User: What chemical problem does this site pose? The target is a polymerase beta nucleotidyltransferase domain-containing protein from unclassified Desulfobacteraceae, possibly just one domain of it, and the binder is a helical minibinder of 93 residues.

Target: MNISPEKMAAYRRTAHQKWLQTRVEQDKLRENALRVAQHASVLLKETYNAKRVILFGSLARNGIFDWRSDIDLAVEGLDEKKYYRVLADLSYLDISLDIDLVMMEDAPPALLKNILDEGQTL

Starting binder: MSEEEALKEFLKRLKVLKKLARELKQELKNGEIKIGEYIKRIEELLEEVDRLYGKYRRKVGDEEIADIMERAYGAVVKSFERYIKDAREMEKQ

The two are predicted to dock like this:
Amino acid sequence: MNISPEKMAAYRRTAHQKWLQTRVEQDKLRENALRVAQHASVLLKETYNAKRVILFGSLARNGIFDWRSDIDLAVEGLDEKKYYRVLADLSYLDISLDIDLVMMEDAPPALLKNILDEGQTL
Amino acid sequence: MSEEEALKEFLKRLKVLKKLARELKQELKNGEIKIGEYIKRIEELLEEVDRLYGKYRRKVGDEEIADIMERAYGAVVKSFERYIKDAREMEKQ
């Protein structure tokens, strides 16, 4: 393997520039995802009479949020018969983002603890 | 397979296709594929979305489940068509 020092330095510069652009893109994605989460909360509360909506997961933890990430929402007081209709409605809020919706009444204890410990009520 | 299970499986498979399209968009942004190849790949995914909908829709007679399935399908079709439209505008420039 014969990579010159000049080629290696160029590789490092390119990698650094891509890293910076990735951070900018992640920040923009996070900002948009927060807006979508708020719209989802309004829809769940006003149209579907949910009692509480909690944002959790990477978006709530201020963790890495990139193009692979989903919005994690927990909902309390949603009629379970409406769950899939809600998922379909939520898919129209931003067609490039996925919302993973968990009914708090159905959450396993460990997940429920994480939702309550790290979540942000919307 | 119950109709509710058909809906769940349809939505699961549809989510996979959405993620593949998002990956292609990132590859285009990163310069890893050319814009013509991107458009072709998204069009192929759209065909797969159509096949998937056809396969699962015929398993469903319940009107509410059919409506949910159609709305989810429509959202993905609209998304992929926008991706193609945006890419074609970029190609003109």
């Amino acid at each position: 393997m014969n990579i010159s020092p000049e080629k290696m330095a160029a590789y490092r510069r390119t990698a650094h520039q891509k890293w910076l652009q990735t951070r900018v893109e992640q920040d923009k994605l996070r900002e948009n995802a927060l807006r979508v989460a708020q719209h989802a909360s309004v829809l769940l509360k006003e149209t579907y009479n949910a009692k509480r909506v909690i944002l959790f997961g990477s978006l709530a933890r201020n963790g890495i949020f990139d193009w692979r990430s989903d919005i994690d929402l927990a909902v309390e007081g949603l009629d379970e018969k409406k769950y899939y209709r809600v998922l379909a409605d939520l898919s129209y809020l931003d067609i490039s983002l996925d919302i993973d919706l968990v009914m708090m009444e159905d959450a396993p204890p460990a997940l429920l603890k994480n939702i309550l410990d790290e979540g942000q009520t919307l | 397979m119950s109709e509710e299970e058909a809906l769940k499986e349809f939505l699961k498979r549809l989510k996979v296709l959405k993620k593949l399209a998002r990956e292609l968009k990132q590859e285009l942004k990163n310069g890893e594929i050319k814009i013509g190849e991107y458009i072709k790949r998204i069009e192929e995914l759209l065909e797969e979305v159509d096949r998937l909908y056809g396969k699962y829709r015929r398993k469903v007679g319940d009107e509410e489940i059919a409506d949910i399935m159609e709305r989810a399908y429509g959202a993905v079709v609209k998304s992929f068509e926008r991706y193609i439209k945006d890419a074609r505008e970029m190609e003109k420039q």

Model: The site spreads over helix, strand and loop, mixing oily side chains with charged ones. A binder has to cover nonpolar surface without stripping water from charges it cannot pair. The starting design has no reliably predicted position on the target, and it serves as the reference until a trial beats it. All structures and outcomes here are computed, and no experiment backs any statement about binding.

User: What does K15R do in the binder's first helix?

Model: Predicted binding is weaker. Arginine keeps lysine's positive charge but spreads it over a broad, flat group. Neither version settles on the target, so there are no dependable contacts to explain the drop.

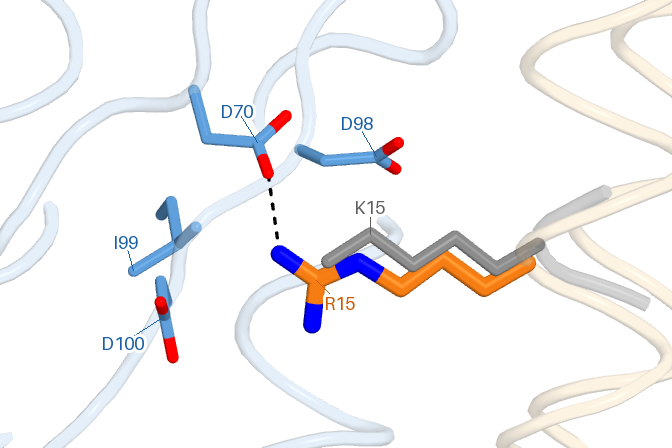
K15R is shown near target D70, D98 and D100, with the old side chain gray, the new one orange and target residues blue. Each close-up shows one of several predicted models, with close polar atoms joined by dashes; the text follows the consensus of the predictions, so the two can differ.

User: And R22Q+R71Y, in the first and third helices?

Model: This is a poorer predicted binder. Two positive charges give way to a neutral amide and an aromatic ring. The placement stays uncertain, and the loss cannot be assigned to either swap.

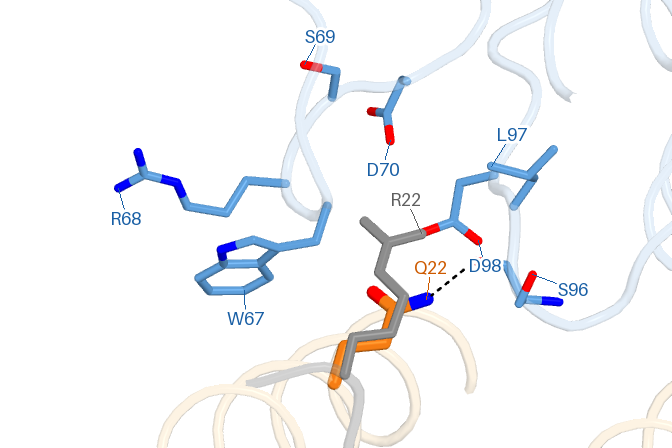
R22Q is shown with target W67, D70, S96 and D98.

User: How does A75L fare in the third helix?

Model: It is expected to be a weaker binder. Leucine offers more nonpolar surface than alanine but also needs more room. Crowding is possible, though only a guess without a trustworthy pose.

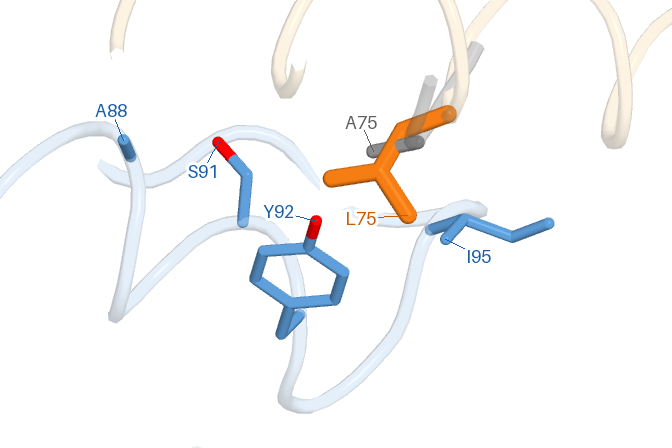
A75L is shown with target A88, S91, Y92 and I95.

User: E23K reverses a charge in the first helix. What follows?

Model: Predicted binding is about the same. Whereas E23 had no reliable placement, the new lysine lies against target W67, plausibly using its hydrocarbon stem. That contact brings no clear gain, so the swap is not kept.

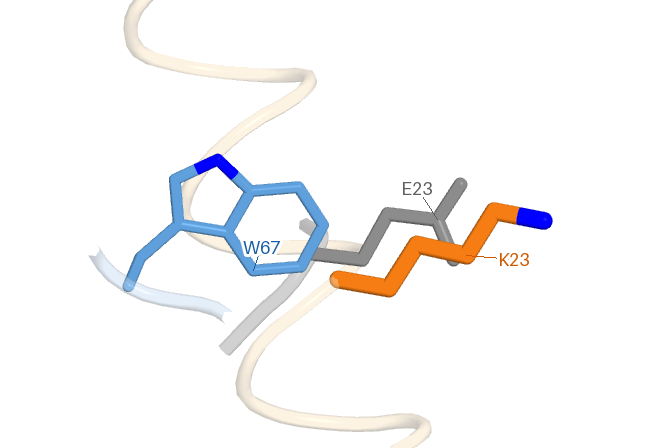
E23K is shown with target W67.

User: What about R22T on its own?

Model: The result is a poorer predicted binder, again with no settled pose. Threonine lacks arginine's charge and reach, and its branched side chain suits a helix less well. Any of these might contribute.

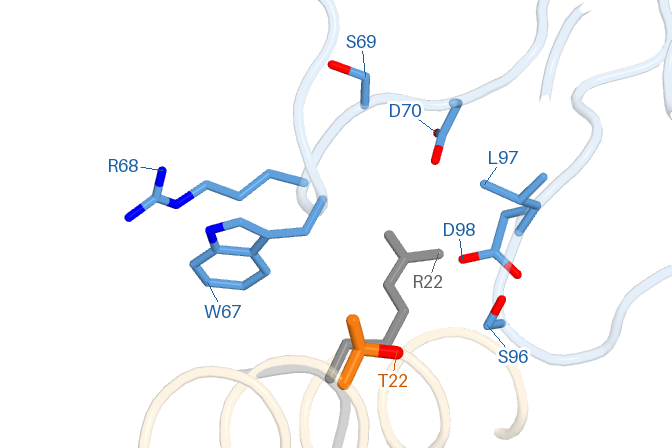
R22T is shown with target W67, D70, S96 and D98.

User: What happens with K15Y?

Model: Predicted binding weakens. A flexible, charged side chain becomes a neutral ring, and the binder still finds no convincing placement. Arginine also lost ground here, so charge alone cannot account for both results.

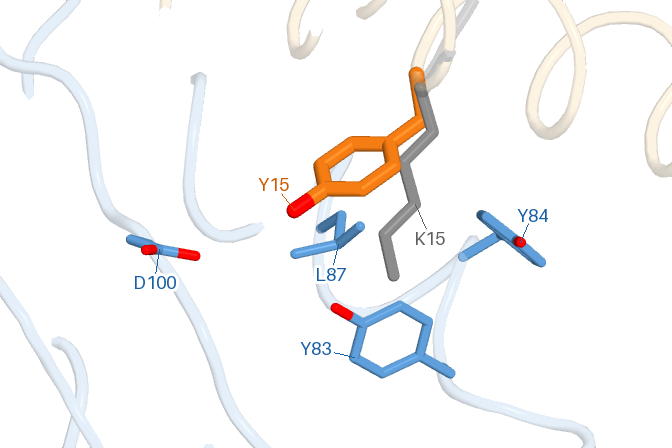
K15Y is shown with target Y83, Y84, L87 and D100, with the old binder laid onto the new pose.

User: And K19W, one turn along that helix?

Model: This design is expected to bind more weakly. Tryptophan can bury a lot of surface if it finds a matching partner, but no dependable contact appears before or after the swap.

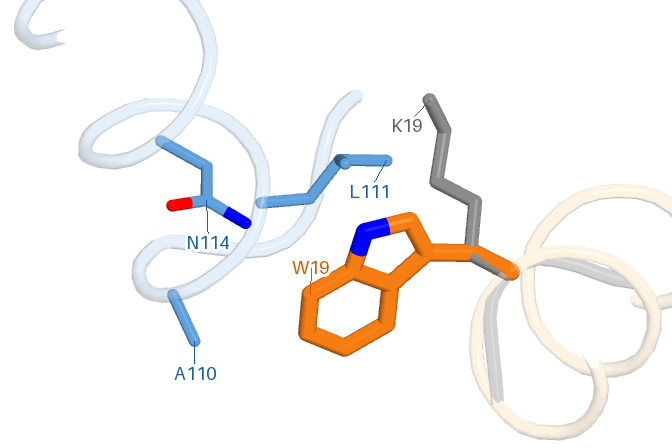
K19W is shown with target A110, L111 and N114, with the old binder laid onto the new pose.

User: How does K29R+Y38F do, in the first and second helices?

Model: Predicted binding is essentially unchanged. Both swaps are conservative, one keeping a positive charge and the other keeping a ring while removing its hydroxyl. The pose remains unresolved, and neither is carried forward.

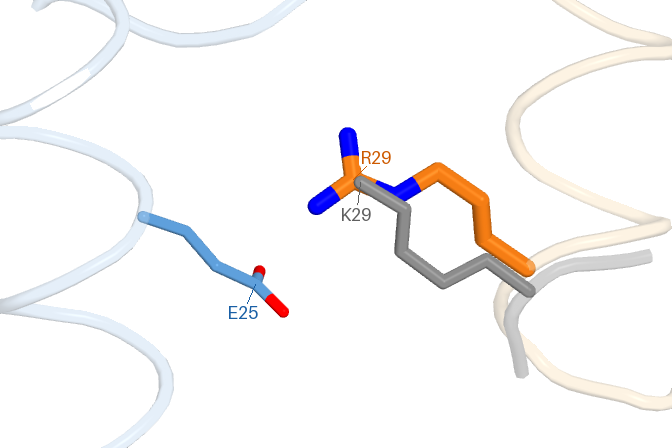
K29R is shown with target E25.

User: What comes of I68V+R71W in the third helix?

Model: The pair makes a poorer predicted binder. It trims a nonpolar side chain and trades a charge for a bulky ring. With no reliable pose on either side, their effects cannot be separated.

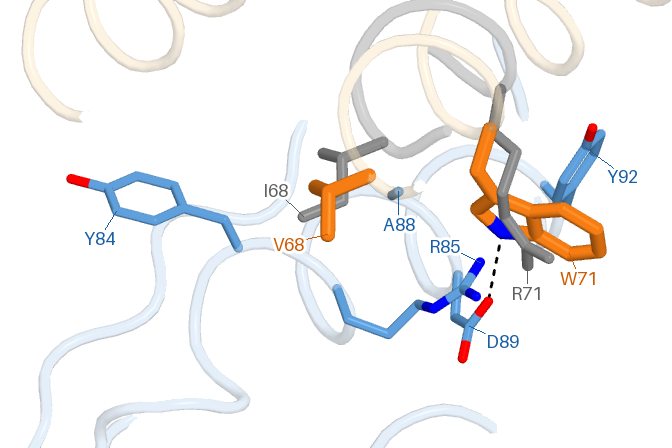
I68V+R71W is shown with target Y84, R85, A88, D89 and Y92.

User: And R22H+R82E, in the first and third helices?

Model: Predicted binding is weaker. Histidine is mostly neutral and glutamate is negative, so the binder loses considerable positive charge. That could matter near the target's acidic residues, but the placement is too uncertain to tell.

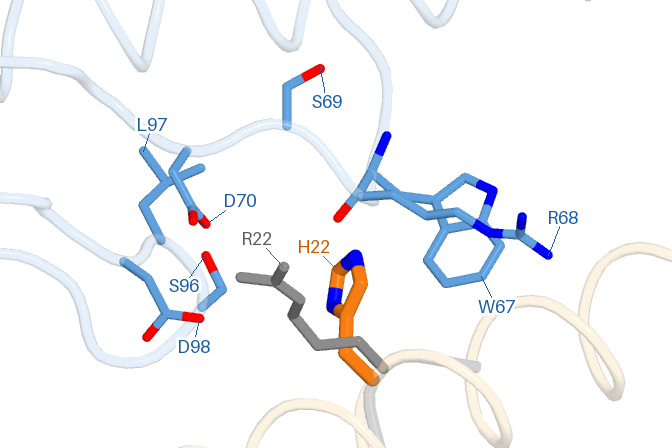
R22H is shown with target W67, D70, S96 and D98.

User: What does E64F do near the start of the third helix?

Model: It is expected to be a weaker binder. An acid able to form salt bridges becomes a nonpolar ring. Neither has an established partner in these models, so the cause stays open.

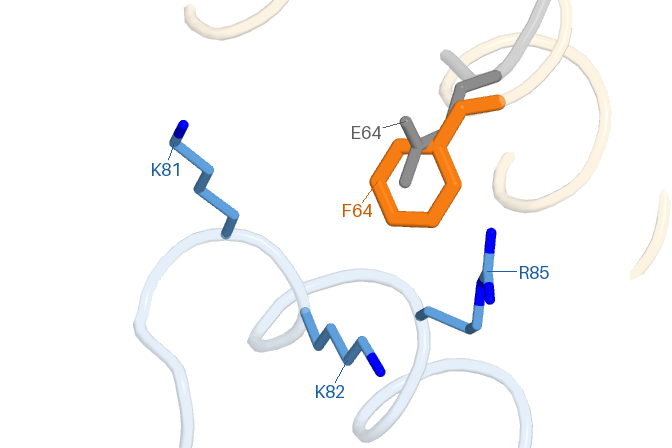
E64F is shown with target K81, K82 and R85.

User: How about L7H, early in the first helix?

Model: That gives a poorer predicted binder. Histidine is more polar than leucine and costlier to bury, whether within the binder or against the target. The binder still lacks a firm pose that could show which applies.

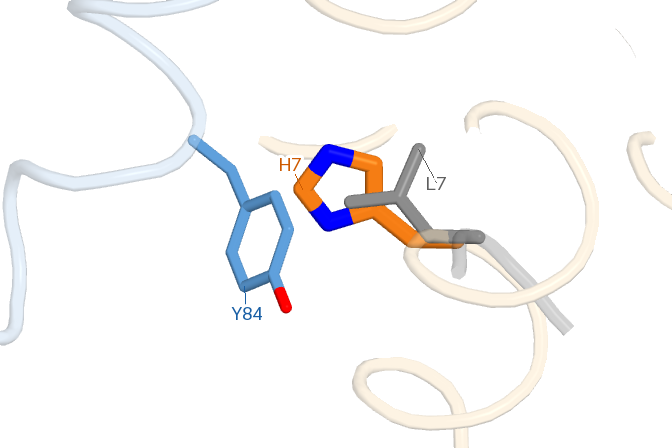
L7H is shown with target Y84.

User: What is the effect of G74M in the third helix?

Model: Predicted binding stays roughly level. Methionine generally favors a helix more than glycine does and adds nonpolar surface, but no stable placement results. The starting design remains the reference.

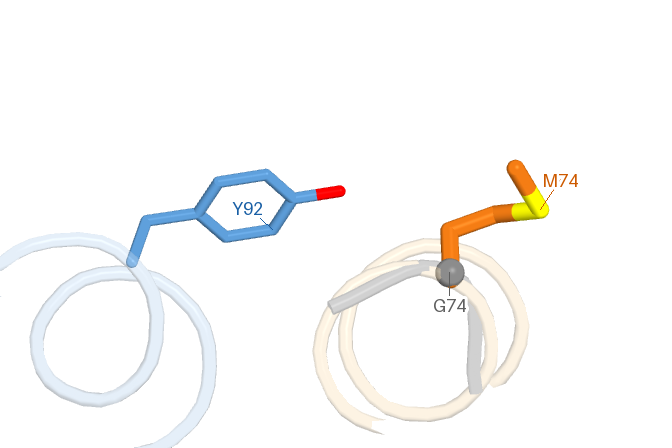
G74M is shown with target Y92.

User: And A72F in the same helix?

Model: Predicted binding is much stronger, and this becomes the reference. With alanine there was no reliable pose; now the phenylalanine rests against L87, A88 and S91 on a target helix. The ring probably fills space that a methyl group cannot reach, anchoring the binder on a largely nonpolar patch. Since other bulky swaps gave no gain, the ring's location seems to count as much as its size.

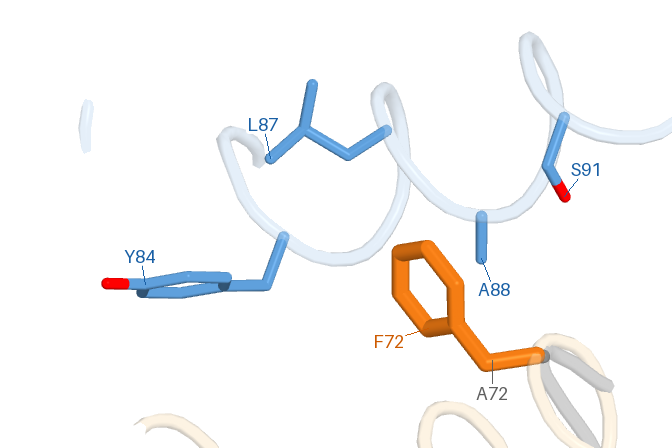
A72F is shown with target Y84, L87, A88 and S91.

User: What does R22L do on that background?

Model: It is a poorer predicted binder. In the reference, R22 forms salt bridges with target D70 and D98. Leucine gives these up and leans on target W67 and S96 instead, while binder S79 loses its hydrogen bond to the backbone of target I95. The new packing apparently cannot repay the lost charge pairing. A need for positive charge here also fits the trials with glutamine, threonine and histidine, although only threonine was tried alone.

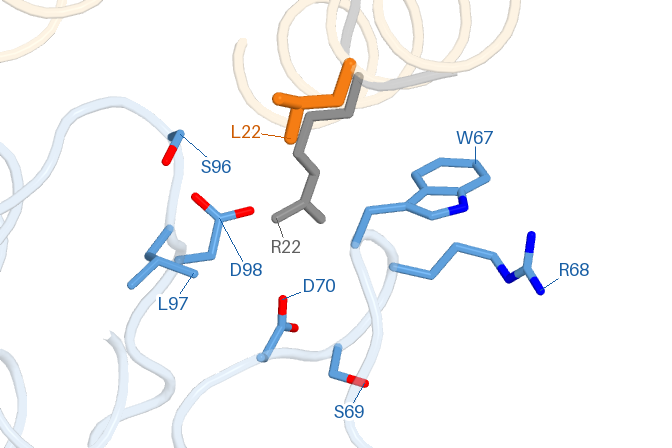
R22L is shown with target W67, D70, S96 and D98.

User: How does E4M fare at the start of the first helix?

Model: This design is expected to be a stronger binder, and it takes over as the reference. The glutamate only grazed target Y84, whereas methionine packs against it. A flexible, uncharged side chain can mold itself to an aromatic ring, and it likely costs less to remove from water than a carboxylate.

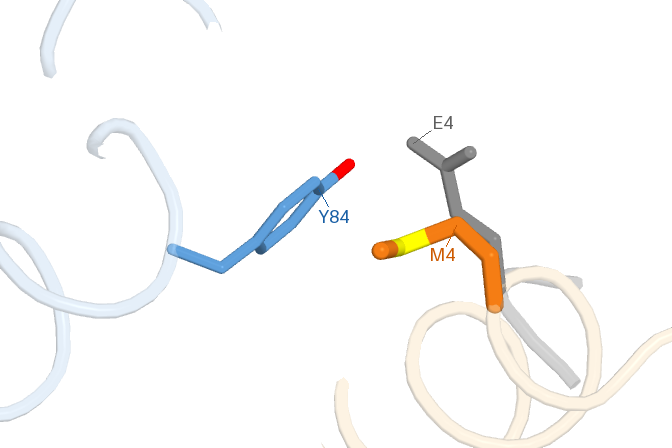
E4M is shown with target Y84.

User: What about A75P+M90K, both in the third helix?

Model: Predicted binding is weaker. A75 packed against target Y92 and made a backbone hydrogen bond to it. Proline still touches Y92 and reaches target I95, but that bond is gone. So are the backbone bond from binder R71 to Y92 and the contacts of binder K78 and S79 with I95. In the first helix, K15 gains contact with target D98, and K18 and R22 gain hydrogen bonds to the backbone of target I95 and S96.

Proline may distort the third helix and shift the binder. Together with A75L, this suggests that alanine's small size and helical fit suit the position. Residue 90 has no steady target contact in either form, but M90K could still share the blame.

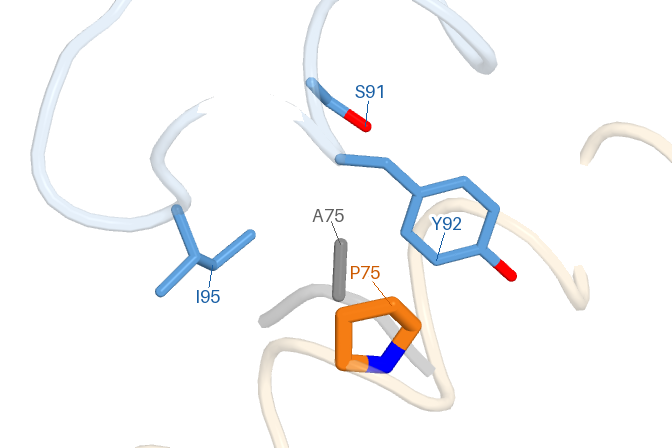
A75P is shown with target S91, Y92 and I95.

User: What happens with I68K in the third helix?

Model: This is a far poorer predicted binder. The isoleucine nestled against target Y84 and R85, and with lysine the binder no longer has a dependable pose. The likely cost is losing a close nonpolar fit while placing a positive charge beside an arginine. A need for that fit is also consistent with the earlier trial containing the smaller valine, though R71W came with it.

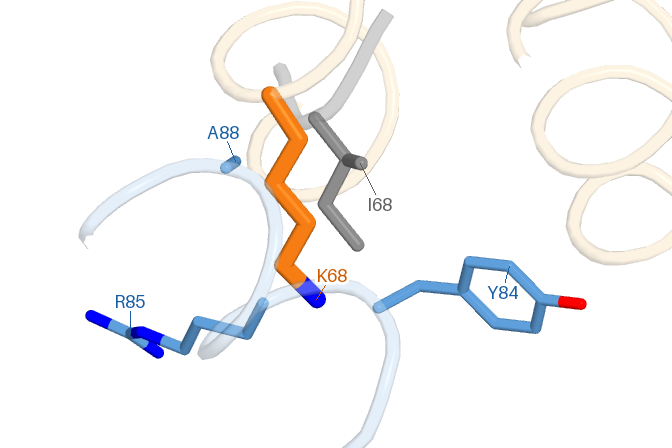
I68K is shown with target Y84, R85 and A88.

User: And I42N+S79L, in the second and third helices?

Model: Predicted binding is stronger, making this the reference. S79 touched target I95 and hydrogen-bonded to its backbone; leucine drops that bond and packs against both I95 and S96. Residue 42 has no lasting target contact before or after.

Elsewhere, binder K18 gains a hydrogen bond to the I95 backbone, R22 comes to rest on target W67, and K29 forms a salt bridge with target E25. Binder F72 loses touch with target S91, and K78 with I95. Leucine plausibly covers this loop better while K18 satisfies its backbone, but neither swap was tried alone, so the credit belongs to the pair.

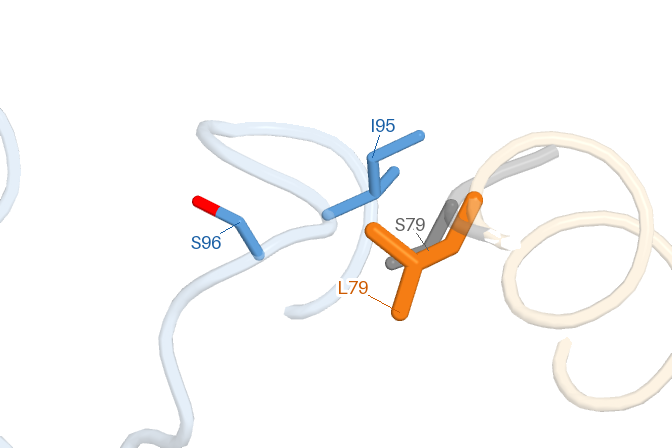
S79L is shown with target I95 and S96.

User: Which design is best overall?

Model: It is the one carrying E4M+I42N+A72F+S79L. It is expected to be a much stronger binder than the start, and its interface is confidently predicted.

Final binder: MSEMEALKEFLKRLKVLKKLARELKQELKNGEIKIGEYIKRNEELLEEVDRLYGKYRRKVGDEEIADIMERFYGAVVKLFERYIKDAREMEKQ

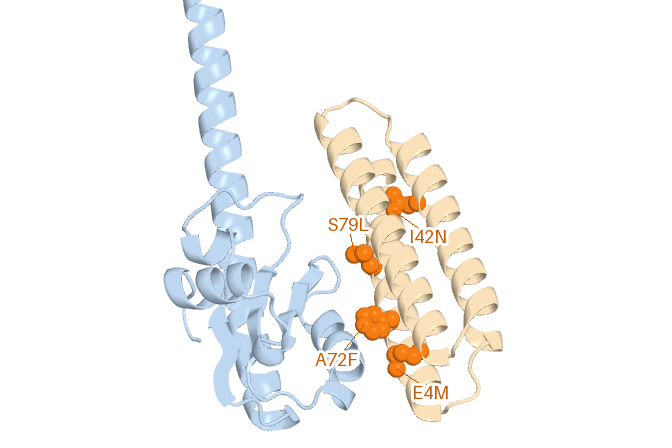
The whole final complex is shown with the target pale blue, the binder pale orange and the side chains that differ from the start as orange spheres.

User: So what does this target want from a binder?

Model: The predictions favor nonpolar packing along the target's helix, supported by matched charges. An aromatic ring at binder position 72, against target L87 and A88, brings the largest gain. Binder I68 packs on target Y84 and R85, and M4, L7, K8 and L11 also gather around Y84. Alanine suits position 75 beside target Y92. Binder L79 and R82 cover target I95, with the leucine supported only as part of a pair.

Long, positive side chains suit the target's acidic patch: binder R22 pairs with D70 and D98, K15 with D70 and D100, and K18 with D98. Binder E64 and D67 meet target R85, R71 meets target D89, and K29 meets target E25. Binder R22, E23 and Q26 lie against target W67. Several of these roles rest on the final model alone.

The predictions disfavor lysine at 68, histidine at 7, leucine or probably proline at 75, and loss of the arginine at 22. They also discourage aromatic rings at 15, 19 and 64, and even arginine at 15, though that evidence, like the evidence for position 7 and for leucine at 75, comes from designs without a settled pose. Bulk is favored where nonpolar target surface can receive it and the neighboring charges keep their partners.